Mutating a minibinder against Bombyx mori profilin

The target was profilin from Bombyx mori: MSWQDYVDKQLMASRCVTKAAIAGHDGNVWAKSEGFEISKDEVAKIVAGFENESLLTSGGVTIAGTRYIYLSGTDHIIRAKLGKVGVHCMKTQQAVVISLYEEPIQPQQAASVVEKLGEYLITCGY

The starting minibinder was: KKKKVSKEELEEFLEEYEDEFDDAVEDEKEFFFGDDDDDDDDDEYEELYEKTFELFKKQYKSLIQ

Predicted structure:
Amino acid sequence: MSWQDYVDKQLMASRCVTKAAIAGHDGNVWAKSEGFEISKDEVAKIVAGFENESLLTSGGVTIAGTRYIYLSGTDHIIRAKLGKVGVHCMKTQQAVVISLYEEPIQPQQAASVVEKLGEYLITCGY
Amino acid sequence: KKKKVSKEELEEFLEEYEDEFDDAVEDEKEFFFGDDDDDDDDDEYEELYEKTFELFKKQYKSLIQ
């Protein structure tokens, strides 16, 4: 299964996210959903935010040119929101899974599909 | 030029974000405690509520600057 297959078949086909990307910790995007204009600089800042929460609490989370309000995170989860659009990111050993979801998709639905993929990637050594 | 926000603009902005704050707290409550809150620990919930409020307020202020 290619990286694009993970985005298309595991994330987008679930209908629990509206945009998705999988990227490396250096910010390079390995695959993304159609029209999701997330940039390398945006990804790199998200990756840095897992280790330095103050970047997120002061500047928010910027994805595809939109700044979302940072709400919570752990060493491997980042959550943010702006209006009806939520953000759920999961960091794995080599990758970060980045997703947007919109109402009526519930936060747990997006988190579940993102984290299921992230945990699977971890078992594969990614 | 320095930014100046009228009192009316600030009030309109806050009204817009009141709903967002309520929604954000509910999202975080559901994420951390799930849809089953029979284990309603006041200390953990109060910490979540206060942390979410301070994060929202801090980032909200930077949005109007």
């Amino acid at each position: 299964m290619s990286w694009q297959d993970y985005v298309d078949k595991q994330l987008m086909a679930s209908r629990c996210v509206t945009k998705a990307a999988i990227a490396g910790h250096d910010g390079n995007v390995w695959a993304k959903s159609e029209g999701f204009e997330i940039s390398k600089d945006e990804v790199a800042k998200i990756v840095a935010g897992f280790e330095n929460e103050s970047l997120l609490t002061s500047g928010g989370v910027t994805i595809a040119g939109t700044r979302y309000i940072y709400l919570s995170g752990t060493d491997h989860i980042i959550r943010a929101k702006l209006g009806k659009v939520g953000v759920h990111c999961m960091k794995t050993q080599q990758a970060v899974v980045i997703s947007l979801y919109e109402e009526p998709i519930q936060p747990q639905q997006a988190a579940s599909v993102v984290e299921k993929l992230g945990e699977y990637l971890i078992t594969c050594g990614y | 030029k320095k930014k100046k926000v009228s009192k009316e603009e600030l009030e309109e902005f806050l009204e817009e974000y009141e709903d967002e704050f309520d929604d954000a707290v509910e999202d975080e409550k559901e994420f951390f405690f799930g849809d089953d809150d029979d284990d309603d620990d006041d200390d953990e919930y109060e910490e979540l509520y206060e942390k979410t409020f301070e994060l929202f307020k801090k980032q909200y202020k930077s949005l109007i600057q």

Every structure and binding outcome here is a computer prediction, and none was measured.

Design 1. With E20R, F31L and L63Y, predicted association was strongly disfavored relative to the starting binder. In the binder's first helix, E20 had rested on profilin G83, and F31 on profilin R79, H88 and A111; in its second, L63 had met profilin R67. The mutant could not be placed reliably. Losing the aromatic ring was a plausible cause, though the three changes were not separated.

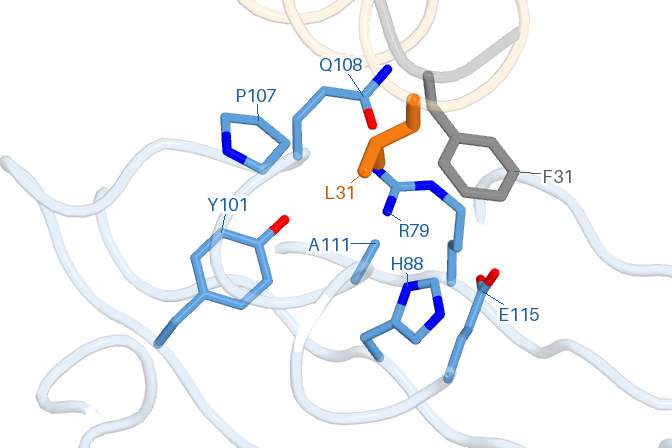
F31L overlaid on the earlier pose, with the old side chain gray, the new one orange, and profilin residues including R79, H88 and A111 blue. Each close-up shows one of several predicted models, with close polar atoms joined by dashes; the text follows the consensus of the predictions, so the two can differ.

Design 2. Computed against the starting binder, L55W was sharply negative for binding. The leucine, in the second helix, had fitted against profilin T57, Y70 and L71. Tryptophan gave no trustworthy complex, suggesting too little room there for an indole.

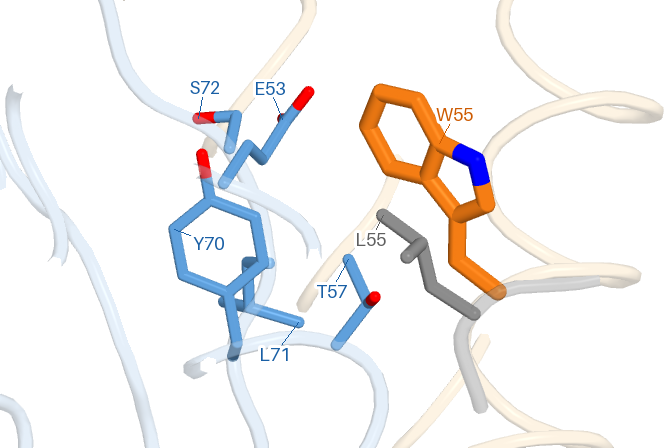
L55W beside profilin T57, Y70 and L71.

Design 3. The S62D mutation left predicted affinity about where it was, and was not kept. The serine, near the end of the second helix, had hydrogen-bonded to profilin R67. Aspartate, despite its complementary charge, found no lasting partner, and binder Q59 lost its backbone hydrogen bond to the same arginine. Neither bond appeared to matter much.

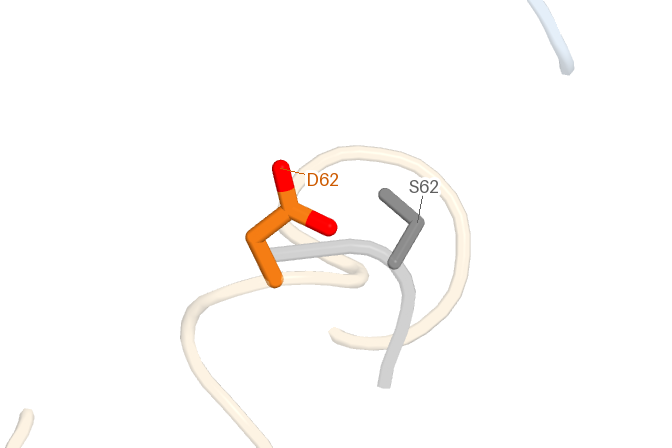
S62D with the old binder overlaid on the new pose and no profilin residue near enough to draw.

Design 4. Variant L63M was modelled as an improved binder and became the current lead. Methionine lay against profilin R67 just as leucine had, while binder Q59 again lost its backbone bond to that residue. A flexible, unbranched side chain may have settled more comfortably there, but the contacts did not explain the gain.

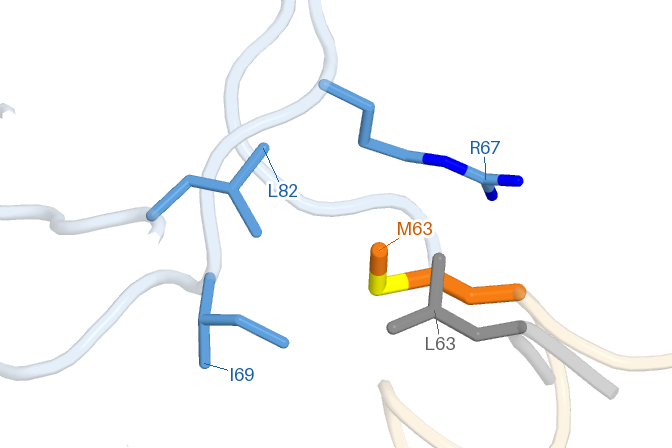
L63M with profilin R67, I69 and L82.

Design 5. For the binder carrying E30S, F32Y and Q59E, predicted association was disfavored relative to the current lead. Position 30 gave up only glancing contacts, and Y32 kept its place on profilin S72 while adding a hydrogen bond. The larger change was at Q59, which had packed against profilin T57, I69 and Y70 and bonded to the Y70 backbone. Glutamate retained only I69 and formed a salt bridge with profilin R67. A carboxylate cannot donate a hydrogen bond as an amide can, and this was probably a poor trade.

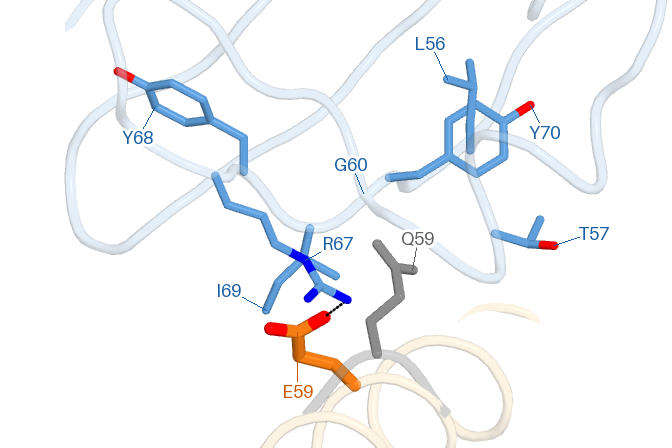
Q59E among profilin T57, R67, I69 and Y70.

Design 6. The combination of E28L, F31D, L55F and Q59I was computed to be strongly negative for binding against the current lead, and no dependable pose emerged. Leucine could not replace the bonds from binder E28 to profilin S72 and R79, nor isoleucine the bond from Q59 to the profilin backbone. Position 31 exchanged its ring for a small charged group, and position 55 gained bulk. Any of these could have contributed.

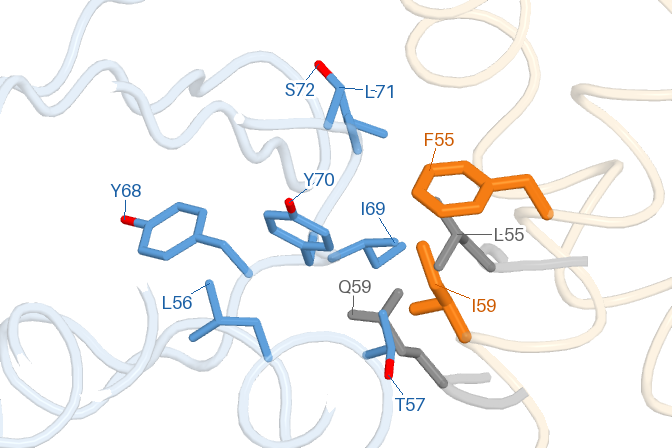
Q59I and L55F with profilin T57, I69, Y70 and L71.

Design 7. The F31Y mutation boosted predicted affinity and joined L63M in the current lead. The ring stayed against profilin R79, H88 and A111, and the tyrosine gained a hydrogen bond to profilin E115. It let go of profilin Q108, against which binder E30 now packed. The benefit seemed to come from adding a polar tip while preserving the aromatic packing.

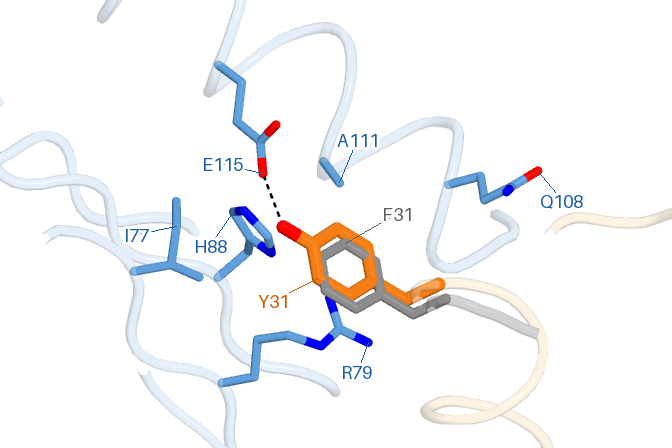
F31Y with profilin R79, H88, A111 and E115.

Design 8. The variant with D27E, F32Q, Q59S and S62N was predicted to be a severely compromised binder beside the current lead, with no well-defined binding mode. Binder D27 had formed a salt bridge with profilin K81, F32 had covered profilin S72, and S62 had only grazed the target. Lengthening the acid may have upset its geometry, and serine at 59 was probably too short to reach the profilin Y70 backbone, but the blame could not be divided.

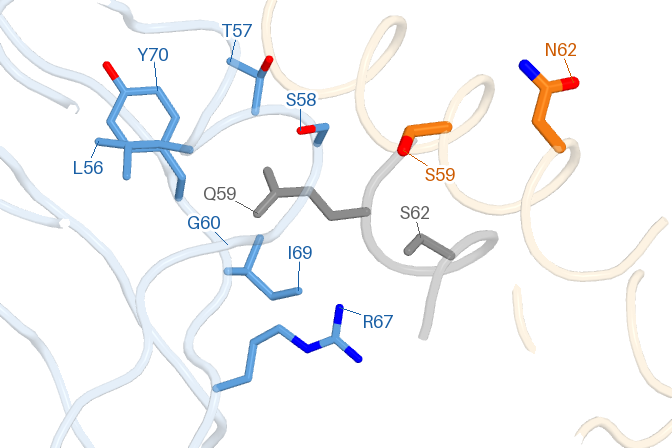
Q59S and S62N overlaid on the earlier pose, near profilin T57, S58, R67 and Y70.

Design 9. With A24L, E28Q, E30L and K51R, predicted association was favored over the current lead, and all four were carried forward. Where A24 had reached only profilin L71, leucine also met I69 and K81. Q28 traded a salt bridge with profilin R79 and a bond to S72 for hydrogen bonds to R79 and the L71 backbone. L30 lay on profilin P107 in place of Q108, and R51 paired with profilin E53, where lysine had made no steady contact. Binder D23 and D27 gained salt bridges to profilin K84 and R79, respectively, and D27 also touched profilin L71. Broader nonpolar packing and new charge pairs plausibly shared the credit. Y31 lost its bond to profilin E115, so that bond was evidently dispensable here.

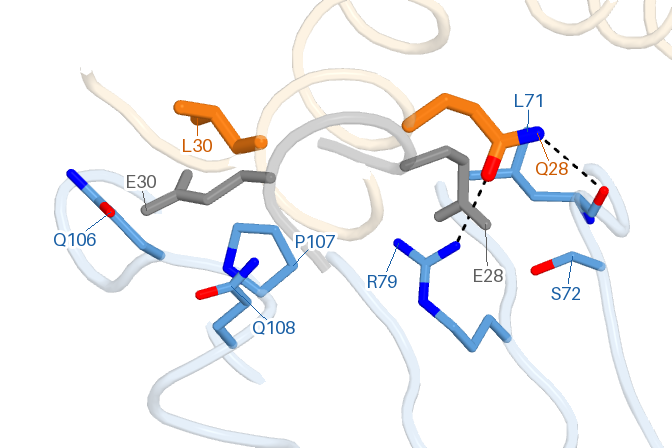
E28Q and E30L with profilin L71, R79, P107 and Q108.

Design 10. Computed against the current lead, L24Y, Q28L and Y31N together were heavily negative for binding. The binder could no longer be positioned with confidence. These first-helix changes put a large ring where leucine had fitted, removed the amide that bonded to profilin L71 and R79, and took the aromatic face away from profilin R79 and H88. Each was a credible liability.

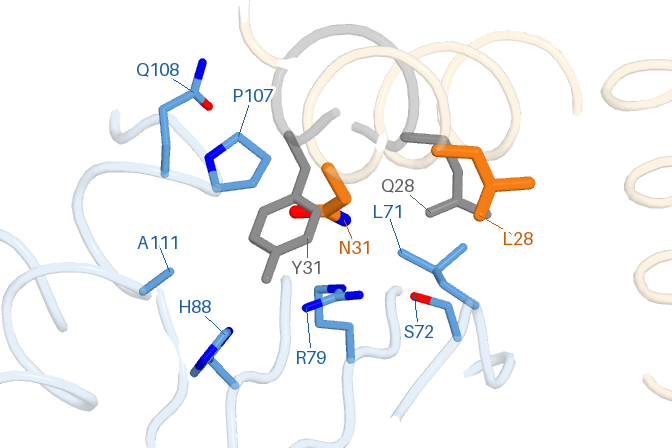
Y31N and Q28L near profilin L71, R79, H88 and Q108.

Design 11. The Y17H, K57Y and S62E mutations greatly boosted predicted affinity, and this design became the current lead. Positions 17 and 57 had no steady contact with profilin before or after. E62 formed a salt bridge with profilin R67, which the aspartate in design 3 had not, perhaps because glutamate reaches one methylene farther. Nearby, binder Y60 settled onto profilin I69 and M63 onto profilin L82, while D27 left profilin L71. Closer seating of the end of the second helix was a likely explanation, though the other two mutations may have helped indirectly.

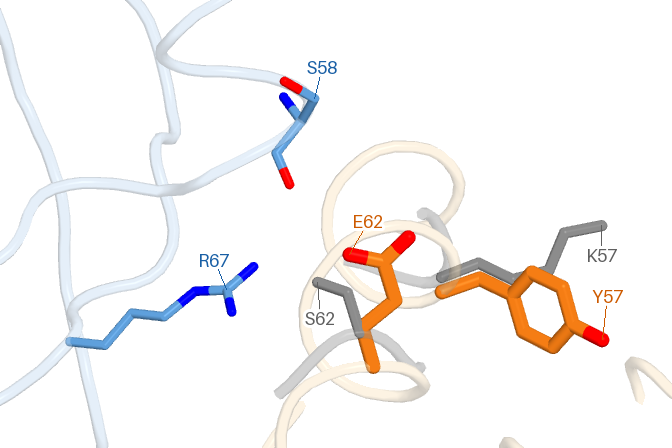
S62E and K57Y with profilin S58 and R67.

Design 12. The variant with E18G, K29R and F32L was modelled as a weaker binder than the current lead. Positions 18 and 29 made no lasting contact with the target, and leucine at 32 lost the ring's packing on profilin S72. Binder D23 also slipped off profilin G83, although Q28 picked up profilin S72 and Y31 profilin A111. The missing ring may have mattered, as may a glycine loosening the first helix.

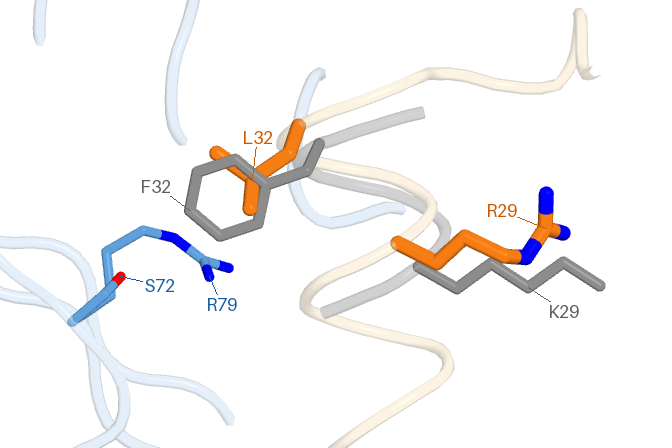
F32L and K29R with profilin S72 and R79.

Design 13. For the binder carrying D23L, D37G and I64L, predicted association was on par with the current lead, which was retained. Positions 37 and 64 did not engage the target. Leucine at 23 stayed on profilin G83, giving up a salt bridge to profilin K84 but also removing a negative charge from beside profilin E103. Those effects may have cancelled, helped by a new bond from binder E20 to the profilin G83 backbone.

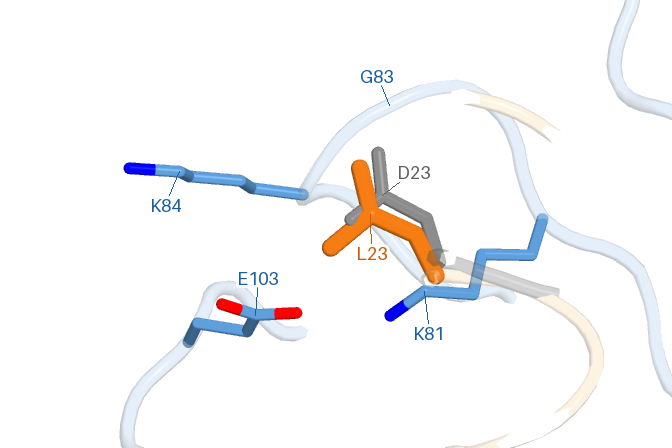
D23L near profilin G83, K84 and E103.

Design 14. L24P, F56Y and E62N were computed to be strongly negative for binding against the current lead. Proline only brushed profilin L71 and K81, where leucine had packed, and probably strained the first helix. N62 bonded to the profilin S58 backbone in place of the R67 salt bridge, while Y56 kept the contact with profilin I69. Binder L55 also lost profilin L71, and K58 lost profilin T57 and S58, suggesting that both helices had loosened their hold.

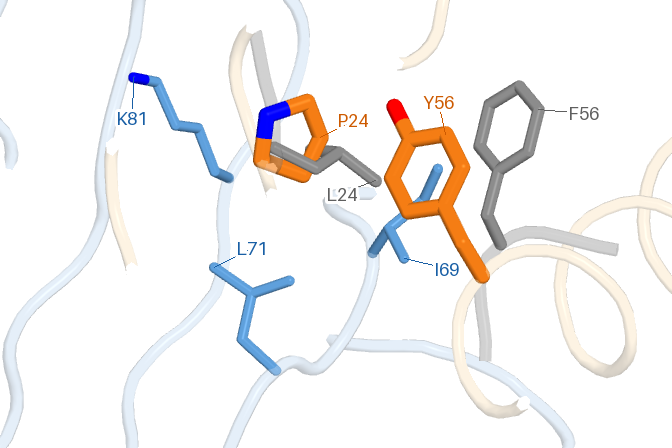
L24P and F56Y with profilin I69, L71 and K81.

Design 15. The L24F, Q28E, Y31F and M63R mutations severely compromised predicted affinity relative to the current lead. F24 kept leucine's partners, E28 and F31 recovered their starting contacts, and R63 bonded to the profilin R67 backbone and kept L82 but lost I69. Binder D27 lost its salt bridge to profilin R79 and its hydrogen bond to profilin Y101. Extra bulk at 24, a positive charge beside profilin R67 or the reversal of F31Y might each have hurt, but the contacts did not fully account for so large a drop.

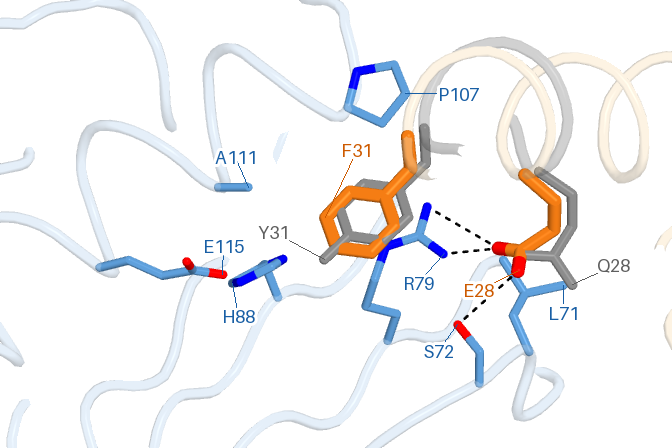
Y31F and Q28E with profilin L71, S72, R79 and H88.

Design 16. Variant D42E was predicted to be equivalent to the current lead and was not adopted. This position lay in the loop between the helices, and neither acid held any contact with profilin, so the conservative exchange had little to act on.

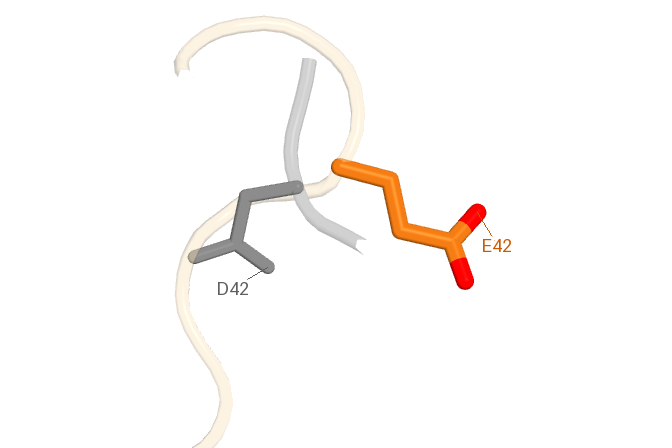
D42E, with no profilin residue close enough to show.

Design 17. With K1R, D37G, K58V and E62S, predicted association was strongly disfavored relative to the current lead. The first two lay in loops that did not engage the target. Binder K58 had stretched across profilin T57 and S58, whereas valine, shorter and less suited to a helix, merely skimmed T57. S62 exchanged the salt bridge with profilin R67 for a bond to the profilin S58 backbone, and the packing that Y60 and M63 had gained in design 11 disappeared. The two second-helix changes were therefore the likelier causes.

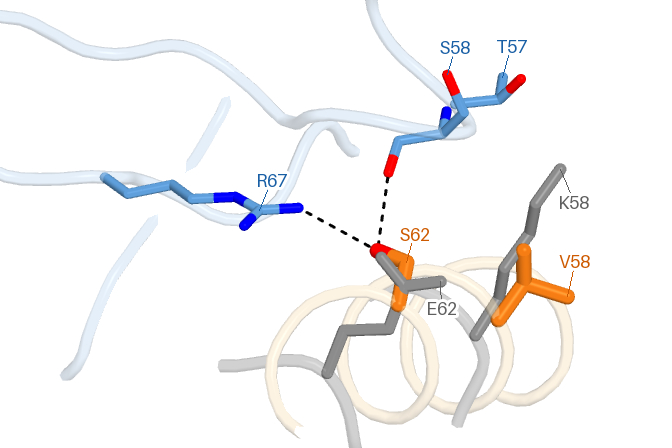
E62S and K58V with profilin T57, S58 and R67.

The best overall was design 11, carrying Y17H, A24L, E28Q, E30L, F31Y, K51R, K57Y, S62E and L63M. Its interface was modelled with confidence, and it was predicted to bind far better than the starting binder. Its sequence was: KKKKVSKEELEEFLEEHEDEFDDLVEDQKLYFFGDDDDDDDDDEYEELYERTFELFYKQYKEMIQ

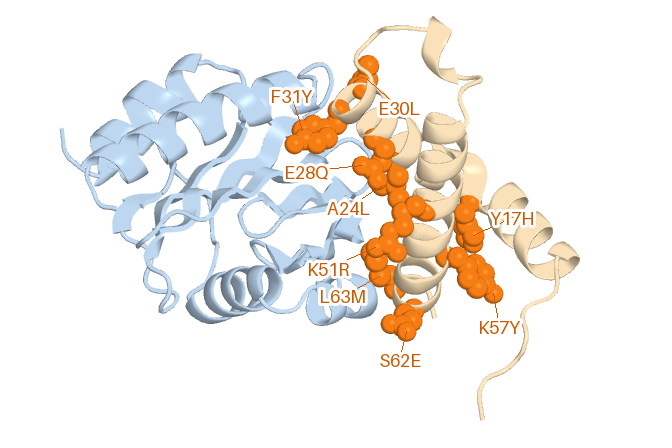
The final complex, with profilin pale blue, the binder pale orange and the side chains that differ from the start as orange spheres.

The predictions favored two helices meeting over profilin I69 and L71, with charge pairs around that nonpolar patch. On the first helix, the clearest preference was an aromatic ring at 31 against profilin R79 and H88, with tyrosine ahead of phenylalanine. The best design also had a medium-sized aliphatic residue at 24, aspartate at 27 pairing with profilin R79 and K81, a hydrogen-bonding amide at 28, leucine at 30 and a ring at 32. On the second helix, the predictions favored leucine at 55, glutamine at 59 to bond to the profilin Y70 backbone, and methionine at 63, alongside rings at 56 and 60 on profilin I69. Long charged side chains suited the rim, with R51 reaching profilin E53, K58 lying across profilin T57 and S58, and E62 reaching profilin R67.

The predictions disfavored tryptophan at 55, and designs that removed the ring at 31 or 32, replaced Q59, shortened E62, put leucine at 28, or placed proline or an aromatic residue at 24. Only the preferences for Y31 over phenylalanine, L55 over tryptophan and M63 over leucine rested on single mutations; the rest were inferred from contacts and from mutations made together.